# Exploring a nanobody against a Phytophthora GCR1-like domain protein

The starting design is a nanobody (VHH) that rests all three binding loops, or CDRs, on a mostly helical face of its target, a transcription activator GCR1-like domain-containing protein from Phytophthora.

Target sequence: MSRRVSTVHELWTEWHHGLASQPSIEYLVETFGTKWRASSKEAKFFSRRRCVINHVRRLVNGGLSVEGAIDRADSERGNKSIDSYSKWLRSKQTS

Starting design: QVQLVESGGGLVQAGGSLRLSCAASRRIDNFIVMAWFRQAPGKEREFVAKIETYLGFTTYGDSVKGRFTISRDKGKNTVYLQMDSLKPEDTAVYYCAANNNYYSPSKPSSYNYWGQGTQVTVSS

Computed backbone of the complex, before any changes:
């Protein structure tokens, strides 16, 4: 997982295609299950990314196009990192 | 009331080409992933290809890489499978599938919506 991913658009690319010769997260999950994220730190990075991806999925299920959902999520994120945005999303779920 | 309708199947000689179409009853950019699966008699459904609908990223099953190409046309709400260099072992019913709750593109259980299938037969 790249530490340079900062937008939901970049995260979507990382998830489905991969960045900078890295395999996609989709491929890693399908091929290796949880084995490719053995460390606690990598498990947390994955969990935070998945939180944001699942938010996009909820927006699409609510009626937005995939592009519209990604644009909405990036607007909500503003200048937060993906990690900060995922924490913010989780804090709203516990309210 | 989502409907997926496949067309373009038929009989073709080995080495030939076919193009399958999958017409959706709603905008394809409201699905996260669209995919093709195939099933030969007596076998499980096999993943063929998927396309992520926003940026167009594709994934292919190992047996079809380099021969098949998945694409989409948002304006026509249609996904295509271009099949080149066809072999007798490509003979199957081909199914179009879609989901909004994507987790694993190669598993049939990941897909919410399915077409009825179109027969492709490749003669030797």
């Amino acid at each position: 997982m790249s530490r340079r991913v900062s937008t939901v658009h970049e995260l979507w690319t990382e998830w489905h295609h991969g960045l900078a010769s890295q395999p996609s997260i989709e491929y890693l999950v399908e091929t290796f299950g949880t084995k490719w994220r053995a460390s606690s730190k990598e498990a947390k990075f994955f969990s935070r990314r998945r939180c944001v991806i699942n938010h996009v999925r909820r927006l699409v299920n609510g009626g937005l196009s995939v592009e519209g959902a990604i644009d909405r999520a990036d607007s909500e994120r503003g200048n937060k990192s993906i990690d900060s945005y995922s924490k913010w999303l989780r804090s709203k779920q516990t309210s | 009331q989502v409907q997926l309708v496949e067309s373009g199947g038929g009989l073709v000689q080995a080495g030939g080409s076919l193009r399958l179409s999958c017409a959706a009853s709603r905008r394809i950019d409201n699905f996260i992933v669209m995919a093709w699966f195939r099933q030969a008699p007596g076998k499980e459904r096999e993943f063929v290809a998927k396309i992520e609908t926003y940026l167009g990223f594709t994934t292919y099953g190992d047996s079809v890489k380099g021969r098949f190409t998945i694409s989409r046309d948002k304006g026509k709400n249609t996904v295509y499978l271009q099949m080149d260099s066809l072999k007798p072992e490509d003979t199957a019913v081909y199914y179009c599938a879609a989901n909004n709750n994507y987790y694993s593109p190669s598993k049939p259980s990941s897909y919410n919506y399915w077409g009825q299938g179109t027969q492709v037969t490749v003669s030797s």

Numbering runs sequentially along each chain. CDR1 meets the target's loop around S65, CDR2 lies against target W12, H16 and V66, and CDR3 reaches target E26 and E30. All structures and binding outcomes here come from computation rather than measurement.

## Trial 1: L55->K

What does lysine do at CDR2 position 55?

Prediction: The variant is a poorer predicted binder than the start. Leucine grazes target H9, W12 and T13, while lysine grazes only T13. Neighbouring contacts rearrange, with binder Y54 leaving target V66, so the charge may unsettle the loop.

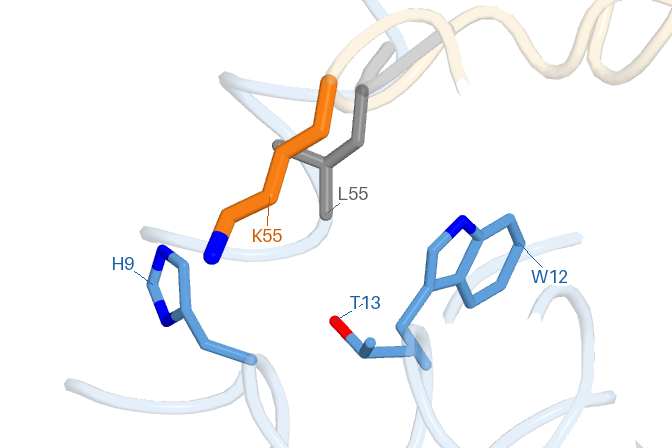
L55->K, with the old side chain in gray, the new in orange, and target H9, W12 and T13 in blue. Here and below, any dashes link polar atoms that lie close in one sampled model; the text follows the consensus of the predictions, so the two can differ.

## Trial 2: E52->W

How does tryptophan fare at CDR2 position 52?

Prediction: This is a far poorer predicted binder. Glutamate hydrogen-bonds to target W12 and lies against target H16. The variant cannot be placed reliably, perhaps because tryptophan is too bulky here.

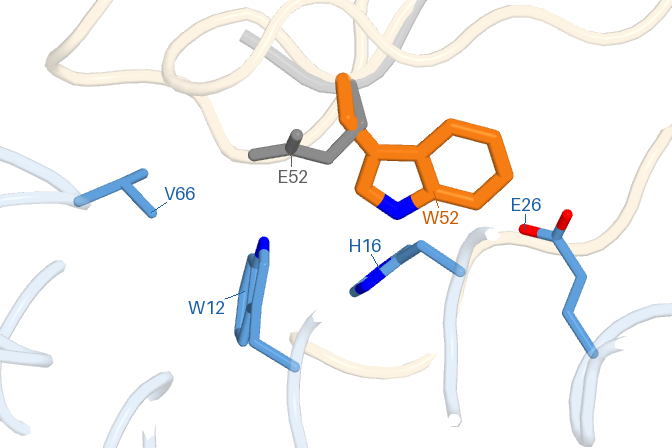
E52->W, overlaid on the earlier pose, with target W12, H16, E26 and V66.

## Trial 3: K50->N/Y54->H/Y103->R

What follows from two CDR2 changes and one in CDR3?

Prediction: Together they give a far poorer predicted binder. Originally, binder K50 forms a salt bridge with target E26, binder Y54 nestles among target H9, V66, E67 and I70, and binder Y103 touches target R50. No dependable pose emerges, and no single change can be blamed.

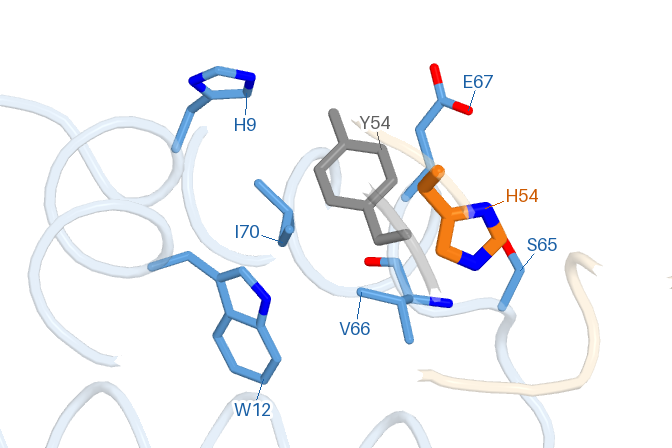
Y54->H with target H9, V66, E67 and I70.

## Trial 4: I32->F/F57->I

What if CDR1 gains a ring and CDR2 gives one up?

Prediction: The result is a poorer predicted binder. Binder F32 additionally reaches target V60 and V66, but binder I57 loses target T13 and H16, keeping only H17. The salt bridge to target E26 and hydrogen bond to target W12 also vanish, losses that plausibly outweigh the gains.

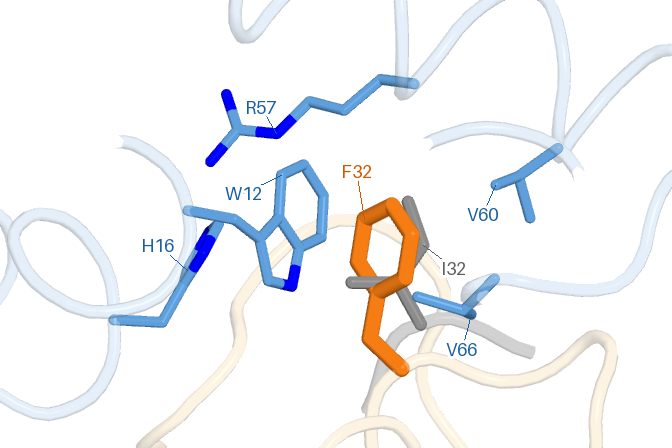
I32->F with target W12, R57, V60 and V66.

## Trial 5: Y54->M

How does methionine compare with this CDR2 tyrosine?

Prediction: It makes a far poorer predicted binder, with no trustworthy placement. A flexible chain probably cannot replace the broad ring against target H9, V66, E67 and I70.

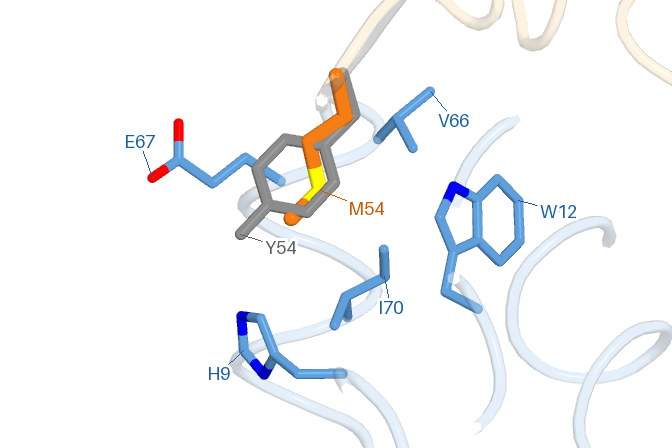
Y54->M with target H9, V66, E67 and I70.

## Trial 6: P105->Y

What happens when CDR3's proline becomes tyrosine?

Prediction: The variant is a better predicted binder and becomes the best design so far. Tyrosine keeps proline's contacts with target E26 and E30 and adds a backbone hydrogen bond to E30. Proline lacks a backbone NH, so supplying one may matter more than the ring.

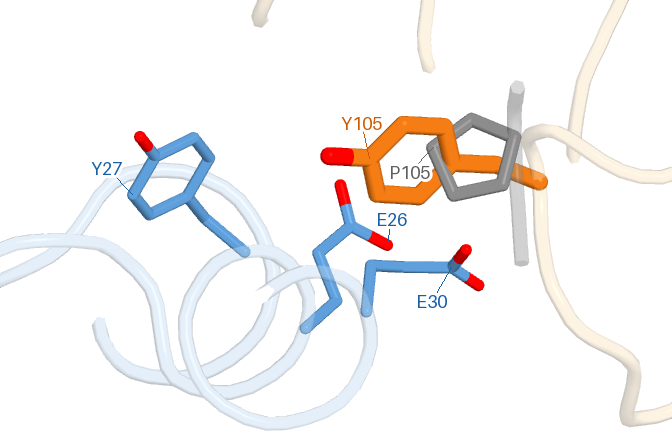
P105->Y with target E26, Y27 and E30.

## Trial 7: F57->Y

What does a hydroxyl do on this CDR2 ring?

Prediction: This is a comparable predicted binder, and the change is not kept. The ring still covers target T13, H16 and H17 and now hydrogen-bonds to T13, which may merely replace a bond to water.

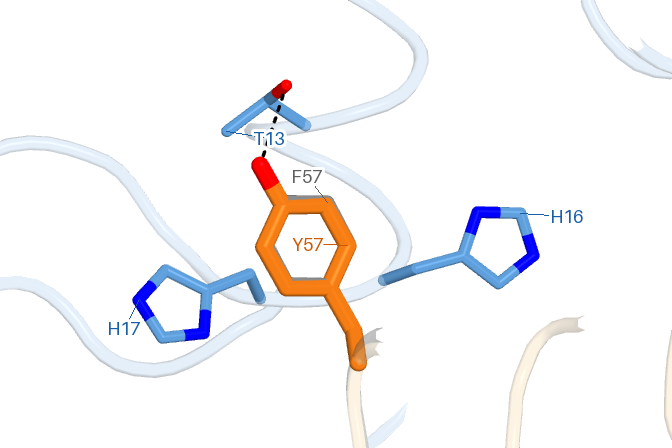
F57->Y with target T13, H16 and H17.

## Trial 8: N30->H/S104->R

How do histidine in CDR1 and arginine in CDR3 fare together?

Prediction: They yield a better predicted binder, and both carry forward. Binder position 30 moves its hydrogen bond from the backbone of target L64 to that of G63, and now leans on target L64 and S65. Binder position 104 trades a hydrogen bond to target E30 for packing alone. The snugger loop fit or the complementary charge could be responsible.

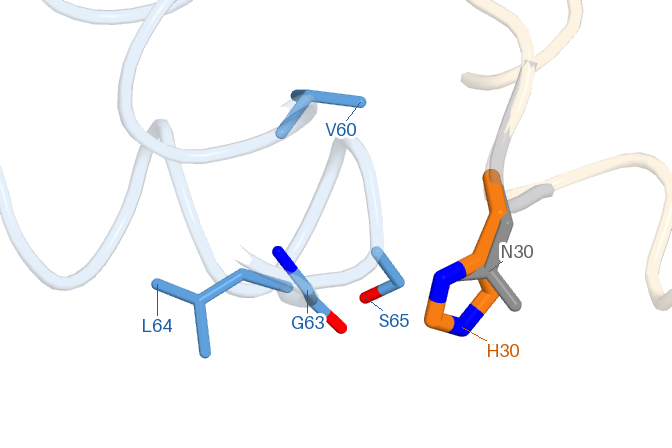
N30->H with target G63, L64 and S65.

## Trial 9: L55->H/R104->L

What about histidine in CDR2 with leucine in CDR3?

Prediction: As a predicted binder it roughly matches the best design so far, and neither change stays. Binder position 55 remains peripheral, though binder Y54 loses contact with target H9. Leucine rests on target E30 as arginine does, suggesting that positive charge is dispensable there.

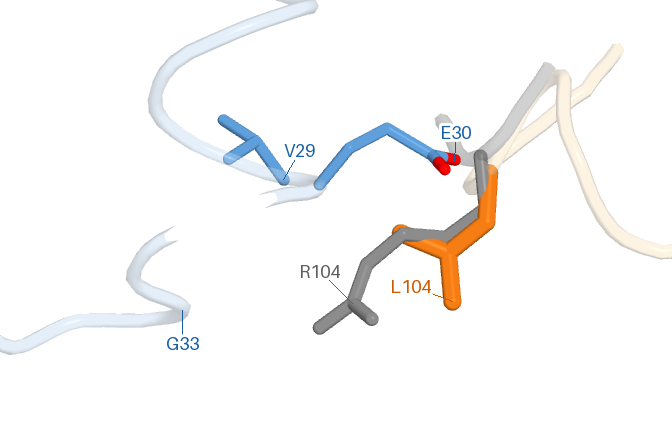
R104->L with target V29, E30 and G33.

## Trial 10: S106->K

What comes of lysine at CDR3 position 106?

Prediction: The variant is a similar predicted binder, so serine stays. The backbone hydrogen bond to target E30 survives, while the side-chain bond gives way to packing. The backbone may be the more important contributor.

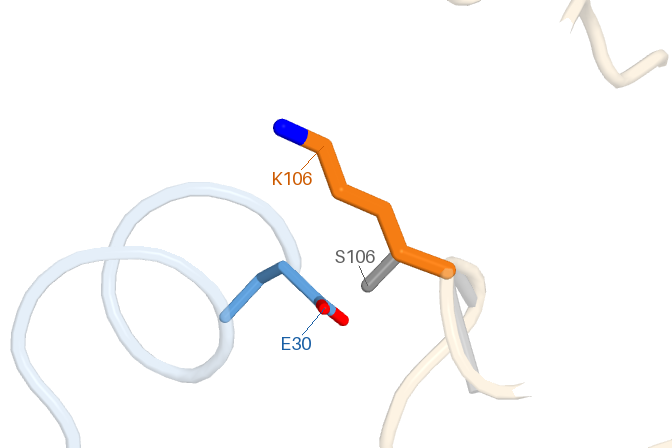
S106->K with target E30.

## Trial 11: E52->I

What if CDR2's glutamate becomes isoleucine?

Prediction: It is about as good a predicted binder, and glutamate is retained. Isoleucine fits against target W12 and H16 without the hydrogen bond, while binder Y102 exchanges its bonds to target E26 and R57 for one to W15. An acid appears unnecessary here.

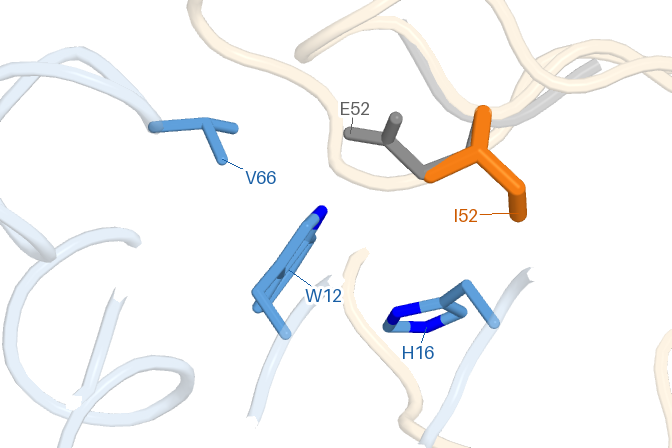
E52->I with target W12, H16 and V66.

## Trial 12: E52->F

How does phenylalanine fare at the same position?

Prediction: A far poorer predicted binder results. The ring touches target H16 but loses target W12. Binder Y54 also leaves target V66, and binder F57 leaves target H16. As with tryptophan, aromatic bulk seems to crowd the site.

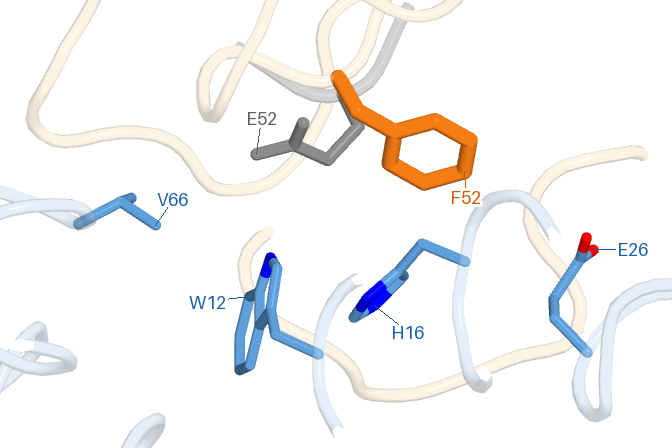
E52->F with target W12, H16, E26 and V66.

## Trial 13: H30->D/R104->G

What do aspartate in CDR1 and glycine in CDR3 do?

Prediction: The pair makes a far poorer predicted binder. Aspartate lets go of the target's G63 to S65 loop and only brushes target V60, while glycine scarcely reaches target E30. Binder N100 also loses its hydrogen bond to target N61. Either change could contribute.

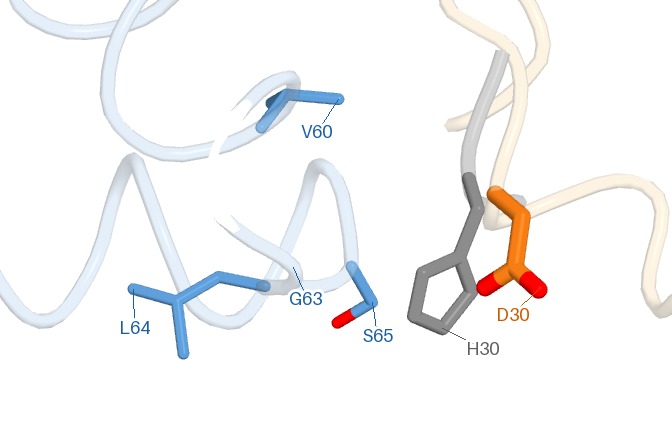
H30->D with target V60, G63, L64 and S65.

## Trial 14: D29->L/F31->M

What is the effect of these nearby CDR1 changes?

Prediction: This is a poorer predicted binder. Binder D29 bonds backbone to backbone with target V66, whereas leucine merely skims target S65. Binder position 31 stays marginal. The lost bond may explain the decline, despite a new one from binder N101 to target N61.

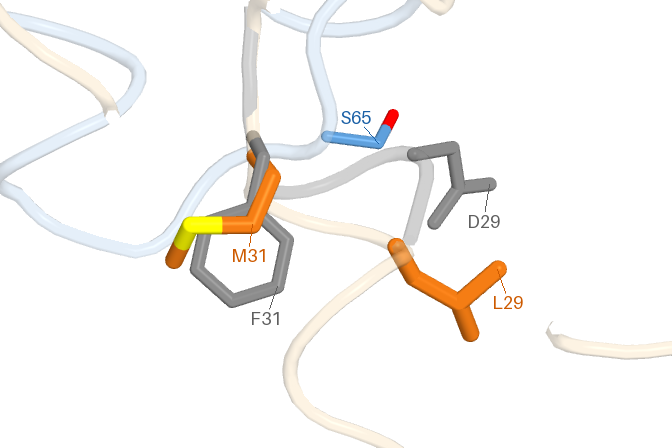
D29->L/F31->M with target S65.

## Trial 15: D29->L/Y54->R/Y103->K

What happens with a change in each CDR?

Prediction: The variant is a far poorer predicted binder, and its position on the target is uncertain. Beforehand, binder D29 bonds to target V66, binder Y54 both packs against and bonds to target H9, and binder Y103 makes only glancing contact. Trial 5 makes losing Y54 a likely cause, though it is not isolated here.

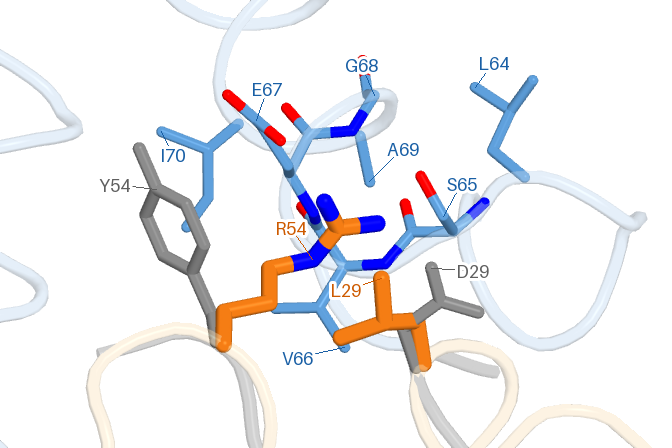
D29->L/Y54->R, overlaid on the earlier pose, with target S65, V66, E67 and I70.

## Trial 16: I32->V/F57->Y/N100->I

How does this combination across CDR1, CDR2 and CDR3 fare?

Prediction: It is a better predicted binder, and all three changes are kept. Valine retains target W12 but withdraws from target R57 and V60. Binder I100 covers those residues and target N61, giving up asparagine's hydrogen bond to N61. Tyrosine again bonds to target T13. Since F57->Y alone makes little difference in trial 7, the gain may come from positions 32 and 100 repacking together.

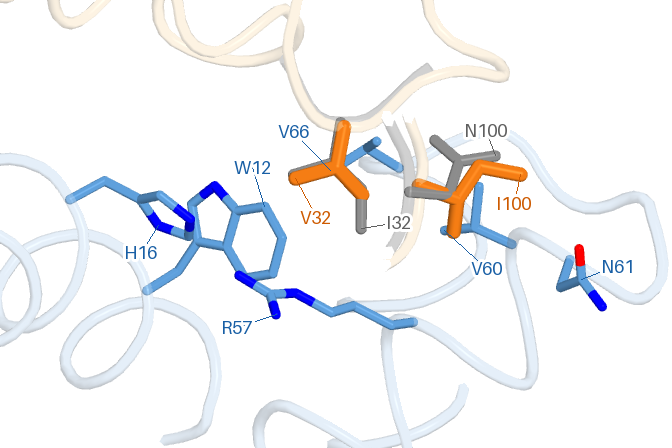
I32->V/N100->I with target W12, R57, V60 and N61.

## The resulting design

The overall best carries N30->H/I32->V/F57->Y/N100->I/S104->R/P105->Y. It is a far better predicted binder than the start, with a confidently modelled interface.

Final sequence: QVQLVESGGGLVQAGGSLRLSCAASRRIDHFVVMAWFRQAPGKEREFVAKIETYLGYTTYGDSVKGRFTISRDKGKNTVYLQMDSLKPEDTAVYYCAANINYYRYSKPSSYNYWGQGTQVTVSS

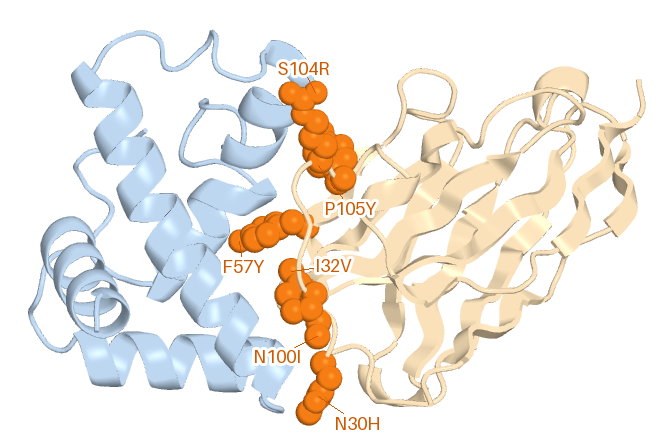
The final complex, with the target in pale blue, the binder in pale orange and changed side chains as orange spheres.

## What does this target want from a binder?

In CDR2, the predictions favor tyrosine at 54 against target H9, V66, E67 and I70, and a medium-sized residue, glutamate or isoleucine, at 52 beside target W12. The best designs also keep an aromatic ring at 57 and lysine at 50 opposite target E26.

In CDR3, they favor backbone hydrogen bonds from 105 and 106 to target E30, with tyrosine over proline at 105 and some side-chain freedom at 104 and 106. Combined changes support histidine at binder 30 against the target loop, an intact backbone bond at binder 29, and nonpolar packing from binder V32 and I100.

The predictions argue against aromatic bulk at binder 52, replacing Y54, lysine at 55, and pairing aspartate at 30 with glycine at 104.